Client: A lone serine sits among isoleucines on a strand of my target, the putative regulatory protein HMPREF0554_1924 from Leptotrichiaceae. What does the surface around it want from a 73-residue minibinder?

The target sequence, possibly one domain of the protein: MKTLNIGFNNFVIDEHVISIIVPDTAPARRLREDAKNRDSLIDATAGRKTRAIIIMDNGFVILSAVNVETLIQRIEQNND

The starting binder: SKRVRRVARFLQRNVRRFLKFIRRLAREGGGSEEARERRRLYLDVLRDQPVSYARILRRAAEEEEEEEEEEEQ

Backbone model:
């Protein structure tokens, strides 16, 4: 079972990640608000600027201060 | 390039996972308006990913060009 480091010693299970998206688009803002209204929004930014939104297959949405390309690199390294 | 291939592989991985998740939302939602709106939202998110990732790759290329220009000066 492989884990993805999403910053500040927070980890998610790689196999349960659906996608990683940028936070600055209209669909991303709507997704963030939807998850907050469902009590399914997790803030893992430690107060830093949100640079990525991580979508989990259980419906949770996680905010990370690590940028999207870096998170993709980490997932690809897990698969090597 | 490595960056493009990496992003493309990640997008391909995501399509199957997204569709599976969206189908599950449809089954579990029971036809409610909230479930339909959330499914549309996730479809919009899926549709937007190629545009968002193209922007990320373009910025990375621009940063590389700027670094090369600075080194030439």
């Amino acid at each position: 079972m492989k884990t993805l480091n999403i910053g500040f010693n927070n980890f998610v299970i790689d196999e349960h990640v659906i996608s990683i998206i940028v936070p600055d688009t209209a669909p991303a803002r709507r997704l963030r608000e939807d998850a907050k209204n469902r009590d399914s929004l997790i803030d893992a930014t430690a107060g830093r600027k949100t640079r990525a939104i991580i979508i989990m297959d259980n419906g949770f949405v996680i905010l990370s201060a690590v940028n999207v390309e870096t998170l993709i690199q980490r997932i690809e390294q897990n698969n090597d | 390039s490595k960056r493009v291939r990496r992003v493309a592989r990640f997008l391909q991985r995501n399509v199957r996972r997204f569709l599976k998740f969206i189908r599950r939302l449809a089954r579990e939602g029971g036809g409610s308006e909230e479930a339909r709106e959330r499914r549309r939202l996730y479809l919009d998110v899926l549709r937007d990913q190629p545009v968002s990732y193209a922007r990320i790759l373009r910025r990375a290329a621009e940063e590389e060009e700027e670094e090369e220009e600075e080194e030439e000066q």

Consultant: The binder lays two helices across that strand and the helices nearby. Every structure here is computed, and every effect on binding is a judgment drawn from how a predicted interface rates, with nothing measured. Each step is compared with the parent sequence, meaning the best design up to that point.

Client: Start with D48T. The binder's Asp48, in helix 2, rests against target Pro27.

Consultant: It ranks worse. Thr48 touches target Thr25 and Pro27, but the binder's Gln49 shifts its hydrogen bond from target Ser19 to the Val22 backbone, and its Tyr53 loses one to target Ile20. A beta-branched side chain may unsettle this stretch of helix.

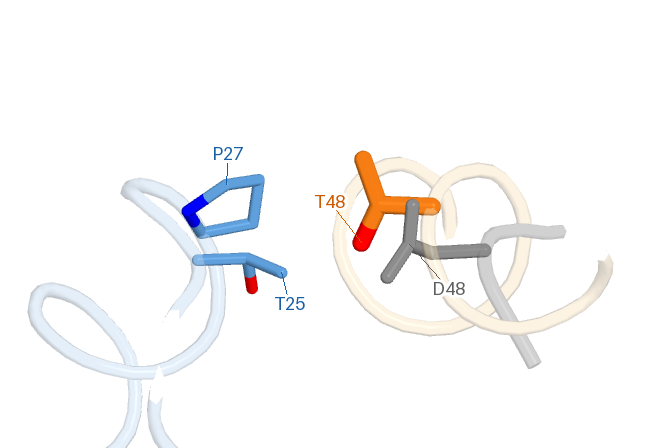
D48T, with the old side chain in gray, the new one in orange, and target Thr25 and Pro27 in blue. Throughout, dashed lines are the polar contacts of just the one model drawn; the discussion ignores those that don't recur across predictions.

Client: What about R13F? In helix 1, Arg13 forms a salt bridge with target Asp14 and hydrogen bonds to the backbone of Asp14 and Val17.

Consultant: The calculation disfavors it. Phe13 finds no lasting partner, probably because a ring offers neither charge nor hydrogen bond donors to this acidic patch.

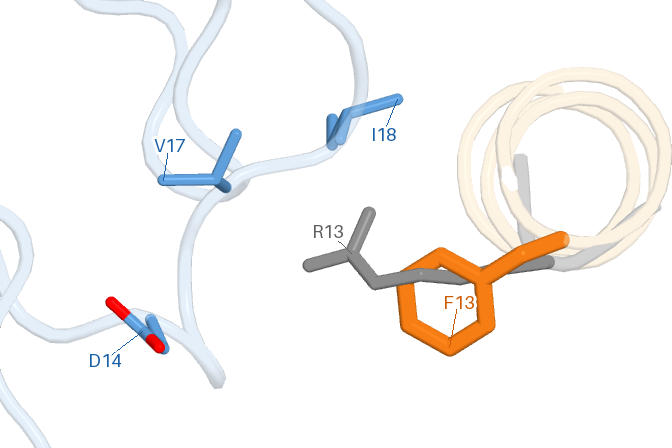
R13F beside target Asp14, Val17 and Ile18.

Client: And R6L? Arg6, early in helix 1, lies against target Ile72, Gln73 and Glu76.

Consultant: That is predicted to be neutral, so the parent sequence stays. Leu6 leans on target Glu76 and Gln77, and may substitute adequately for the hydrocarbon stem of arginine.

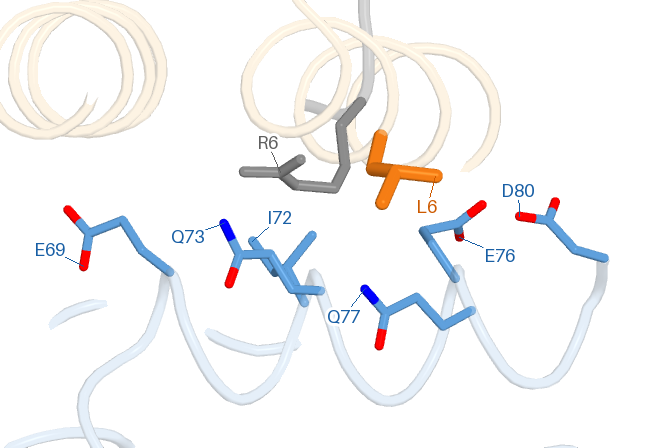
R6L near target Ile72, Gln73, Glu76 and Gln77.

Client: R24E reverses a charge late in helix 1, where Arg24 donates a hydrogen bond to the backbone of target Asp57.

Consultant: It ranks about level and is not kept. Glu24 has no stable contact, which suggests that this outlying bond contributes little.

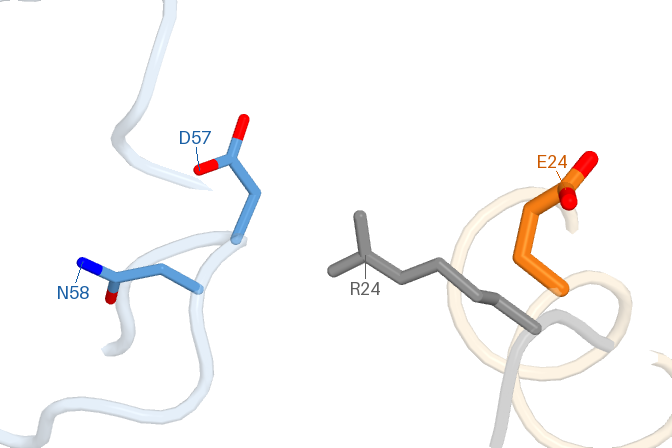
R24E with target Asp57 and Asn58.

Client: R13K/V45Y changes both helices. Arg13 holds target Asp14 and Val17, while the binder's Val45 nestles among target Ile21, Pro27 and Leu31.

Consultant: The pair comes out far behind in the prediction. The binder cannot be placed reliably, so there are no new contacts to describe. Tyrosine may be too bulky for valine's niche, and lysine may not reproduce arginine's bonds, but their effects cannot be separated.

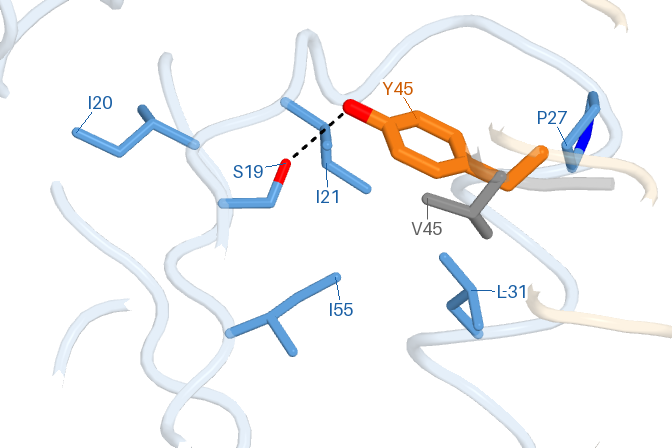
V45Y among target residues including Ile21, Pro27 and Leu31.

Client: How does P50K fare? Pro50, in helix 2, has no regular contact with the target.

Consultant: It ranks better and enters the parent sequence. Lys50 has no target partner either, but the binder's Asp48 and Ser52 now reach target Thr25 and Val22, while its Ile56 leaves target Val68. Proline lacks the backbone hydrogen that a helix uses, so removing it plausibly helps the helix settle.

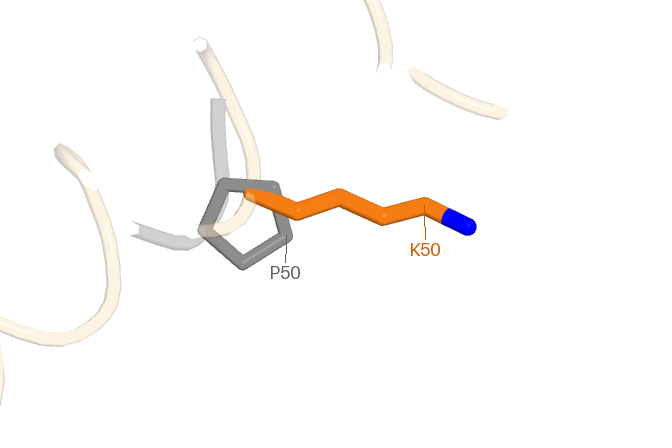
P50K, with no target residue near enough to draw.

Client: Next is R9K/Y42F. Arg9 in helix 1 pairs with target Glu76, and Tyr42 in helix 2 touches target Leu31.

Consultant: Together they are predicted to be neutral, and neither is carried forward. Lys9 drops the salt bridge, the binder's Arg6 picks one up with the same glutamate, and Phe42 still meets target Leu31. A neighboring charge and the retained ring may cover for both edits.

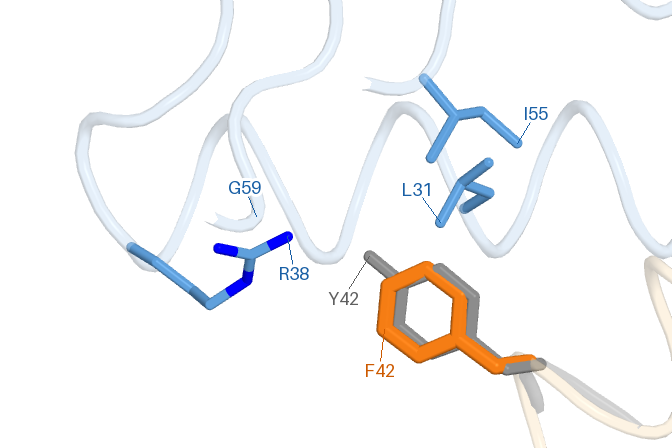
Y42F with target Leu31, Arg38, Ile55 and Gly59.

Client: What of N14H? Asn14, midway along helix 1, hydrogen bonds to that lone serine, target Ser19.

Consultant: The calculation favors it, and it joins the parent sequence. His14 bonds to the backbone of target Val17 and Ile18; its ring seems well placed to reach those main-chain groups. Meanwhile the binder's Arg13 exchanges its backbone bonds for a salt bridge with target Glu76.

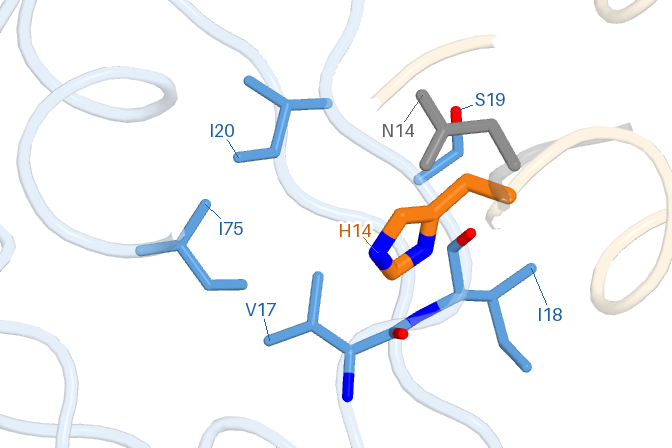
N14H beside target Val17, Ile18, Ser19, Ile20 and Ile75.

Client: Then R17N/E63Q. Arg17 in helix 1 currently bonds to the backbone of target Val17, and Glu63 in helix 2 has no settled contact.

Consultant: This step ranks worse. Asn17 only grazes target Ile18, and Gln63 only grazes target Glu69. Asparagine is probably too short to reach the backbone, though this step alone cannot assign the blame.

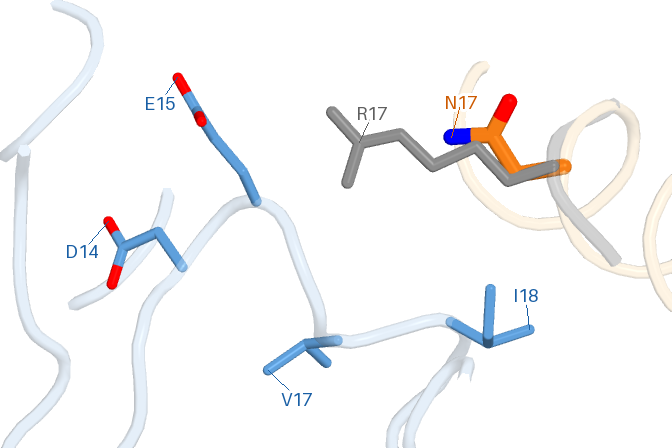
R17N near target Asp14, Glu15, Val17 and Ile18.

Client: And F18L/A60V? Phe18 in helix 1 covers target Ile18, Ser19 and Ile55, while Ala60 in helix 2 touches nothing consistently.

Consultant: The pair comes out ahead in the prediction, and both edits pass into the parent sequence. Leu18 contacts only target Ile18, Val60 reaches target Glu69, and the binder's Arg3 and Arg6 gain hydrogen bonds with target Gln73. Less bulk in one place and more in another may seat the helices better, but neither edit can be credited alone.

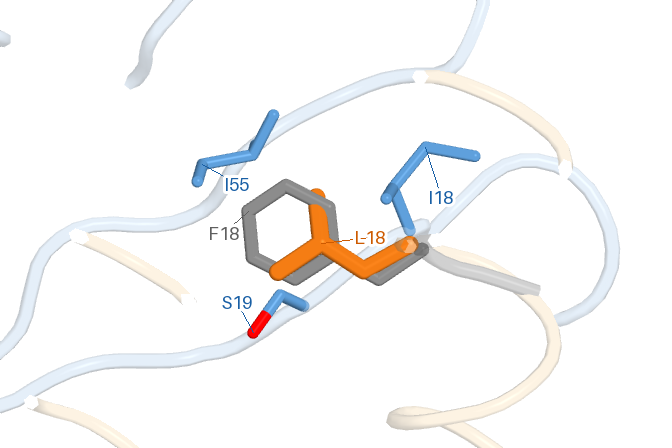
F18L against target Ile18, Ser19 and Ile55.

Client: How does R17N/E63Q do on this parent sequence? Arg17 now bonds to the backbone of target Asp14, Glu15 and Val17 and lies on Ile18. The binder's Glu63 sits near the like charge of target Glu69.

Consultant: It is predicted to be strongly deleterious. Asn17 keeps only the contact with target Ile18, Gln63 just brushes target Glu69, and the binder's Arg3 lets go of target Glu69 and Gln73. Any relief from charge repulsion appears small beside the lost bonds.

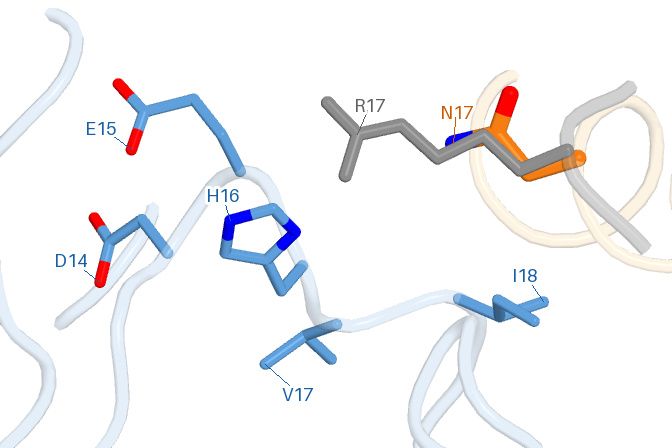
R17N with the target stretch from Asp14 to Ile18.

Client: What about D48Q? Asp48 now hydrogen bonds to target Thr25 and rests against it and Pro27.

Consultant: The ranking hardly moves, and aspartate stays. Gln48 touches both residues without the hydrogen bond, so neither that bond nor the negative charge looks essential.

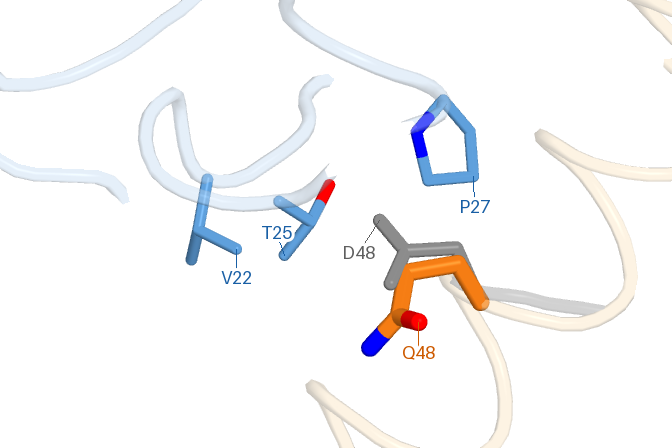
D48Q beside target Val22, Thr25 and Pro27.

Client: And R17N alone, replacing the arginine that bonds to target Asp14, Glu15 and Val17?

Consultant: It ranks far worse. Asn17 touches target Ile18 but makes none of those backbone bonds, and the binder's Arg3 again loses its partners. This edit is enough for a large setback without E63Q, probably because it takes arginine's long reach and fan of donors to engage those carbonyls.

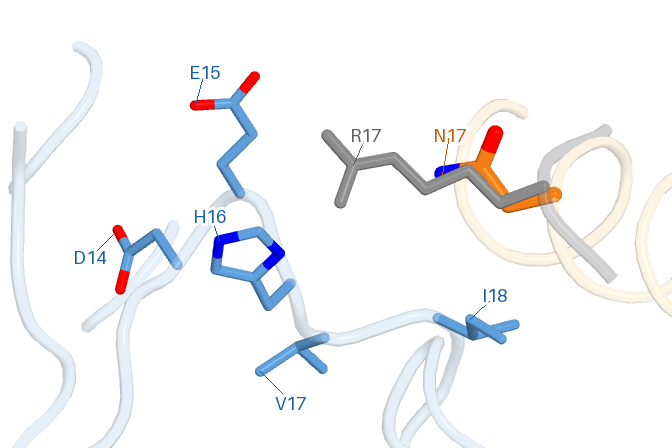
R17N facing target Asp14, Glu15, His16, Val17 and Ile18.

Client: Take Q49A. Gln49, in helix 2, hydrogen bonds to target Ser19 and lies against Ile21.

Consultant: It comes out behind in the prediction. Ala49 scarcely reaches target Ile21. The binder's Tyr53 takes up a bond to the serine, but that apparently does not replace glutamine's combination of packing and polar contact.

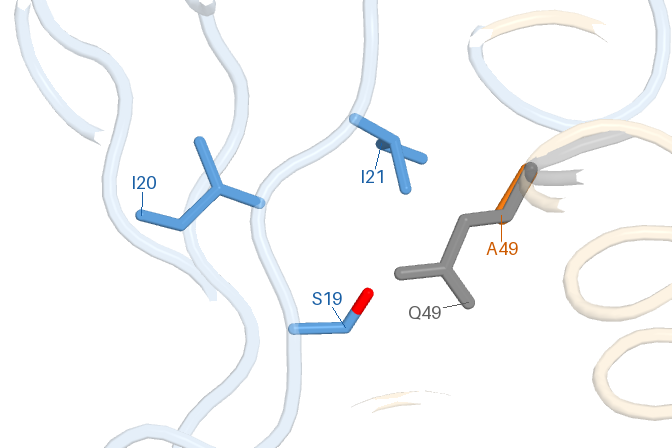
Q49A over target Ser19, Ile20 and Ile21.

Client: What happens with R58Q? Arg58, in helix 2, has no persistent target contact.

Consultant: The edit is predicted to be neutral and is left behind. Gln58 makes no contact either, so the charge here seems dispensable.

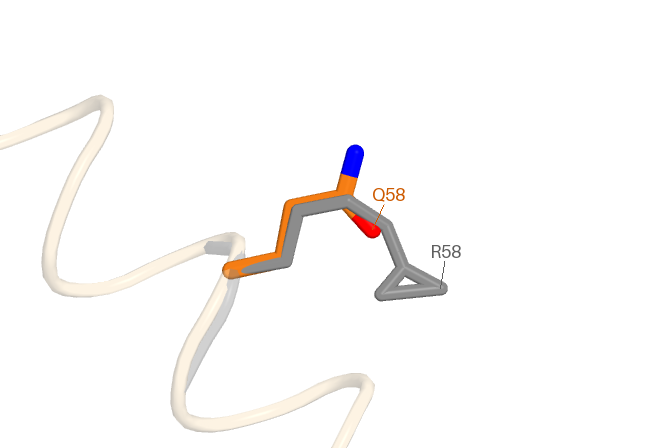
R58Q, with no target residue within drawing range.

Client: And R47E? Arg47, on the same helix, also lacks a persistent target contact.

Consultant: The calculation strongly disfavors it. Glu47 has no target partner, yet the binder's distant Arg3 and Arg6 lose their hydrogen bonds with target Gln73. Local contacts do not explain this. Reversing the charge might disturb the binder's own fold, but that is conjecture.

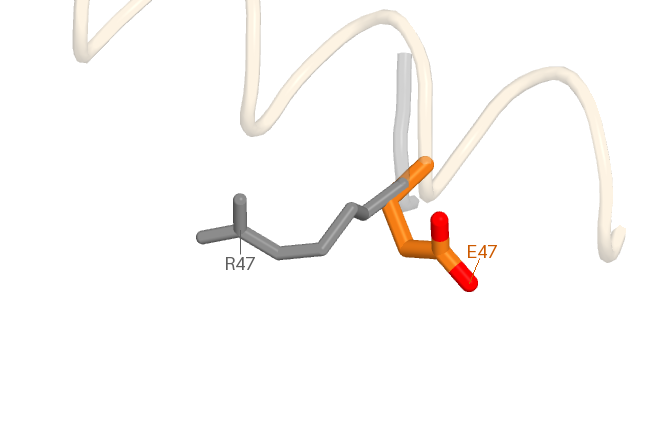
R47E, with no target residue close enough to show.

Client: How about F21V? Phe21, in helix 1, spans target Ile18 and Asp57.

Consultant: That ranks worse. Val21 reaches only target Ile18. The binder's Arg24, Arg38 and Val45 also lose contacts with target Asp57, Asp34 and Leu31, respectively, so the large ring may brace this end of both helices.

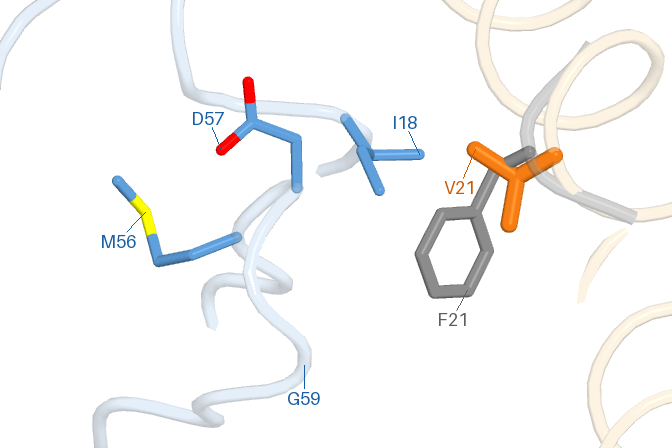
F21V near target Ile18, Met56, Asp57 and Gly59.

Client: What does R17M do? Arg17 lies along target Ile18 and bonds to the backbone of Asp14, Glu15 and Val17.

Consultant: It is predicted to be deleterious, though less so than asparagine on this parent sequence. Met17 still rests on target Ile18 but cannot make the bonds. Its length may mimic arginine's stem, leaving only the polar tip missing.

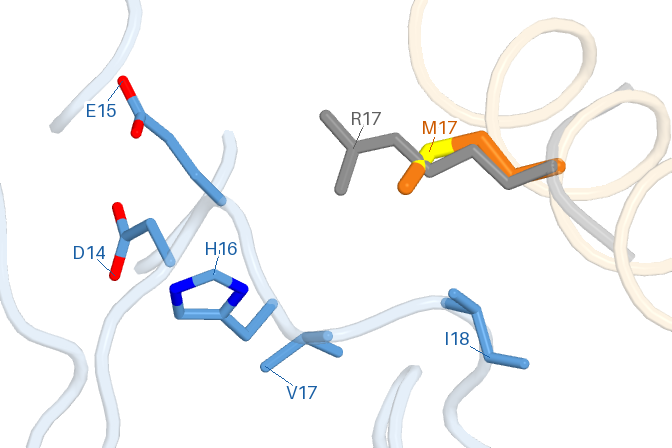
R17M alongside target Asp14 through Ile18.

Client: And D48T on the current parent sequence, where Asp48 bonds to target Thr25 and touches Pro27?

Consultant: It is disfavored by the calculation. Thr48 merely touches target Thr25. Since glutamine is tolerated without the hydrogen bond or the charge, threonine's branched shape is the likelier problem.

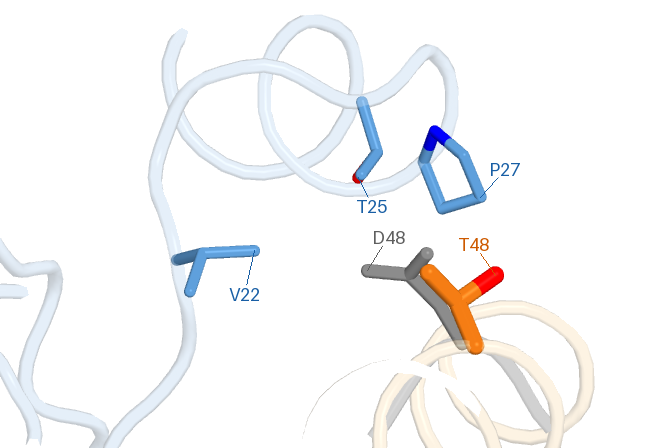
D48T with target Val22, Thr25 and Pro27.

Client: Which design is best overall?

Consultant: The one carrying N14H/F18L/P50K/A60V. It ranks far better than the start, and its interface is predicted with confidence.

Its sequence: SKRVRRVARFLQRHVRRLLKFIRRLAREGGGSEEARERRRLYLDVLRDQKVSYARILRRVAEEEEEEEEEEEQ

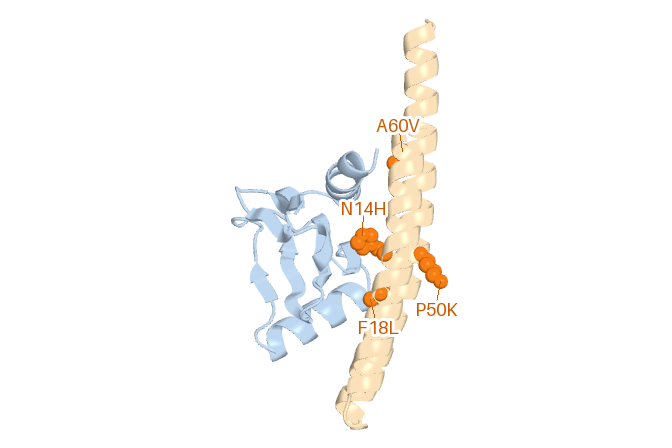
The whole final complex, with the target pale blue, the binder pale orange, and side chains that differ from the start as orange spheres.

Client: So what does this target want from a binder?

Consultant: On helix 1, the predictions favor hydrogen bond donors that reach the target backbone between Asp14 and Ile18: arginine at binder position 17 above all, and histidine at 14. They favor hydrophobic cover for target Ile18, with a large ring at binder position 21, while leucine serves at 18, at least alongside Val60. The binder's Arg3, Arg6, Arg9 and Arg13 face the target acids Glu69, Glu76 and Asp80, although positions 6 and 9 show some tolerance.

On helix 2, the favored design meets target Ser19 with Gln49, covers the patch around target Ile21 and Leu31 with its own Leu41, Tyr42 and compact Val45, and has lysine in place of proline at 50.

Among binder edits, the predictions argue against asparagine or methionine at 17, phenylalanine at 13, valine at 21, threonine at 48, alanine at 49, and the pair R13K/V45Y. They also strongly disfavor glutamate at 47, so a position without target contacts is not automatically free to change.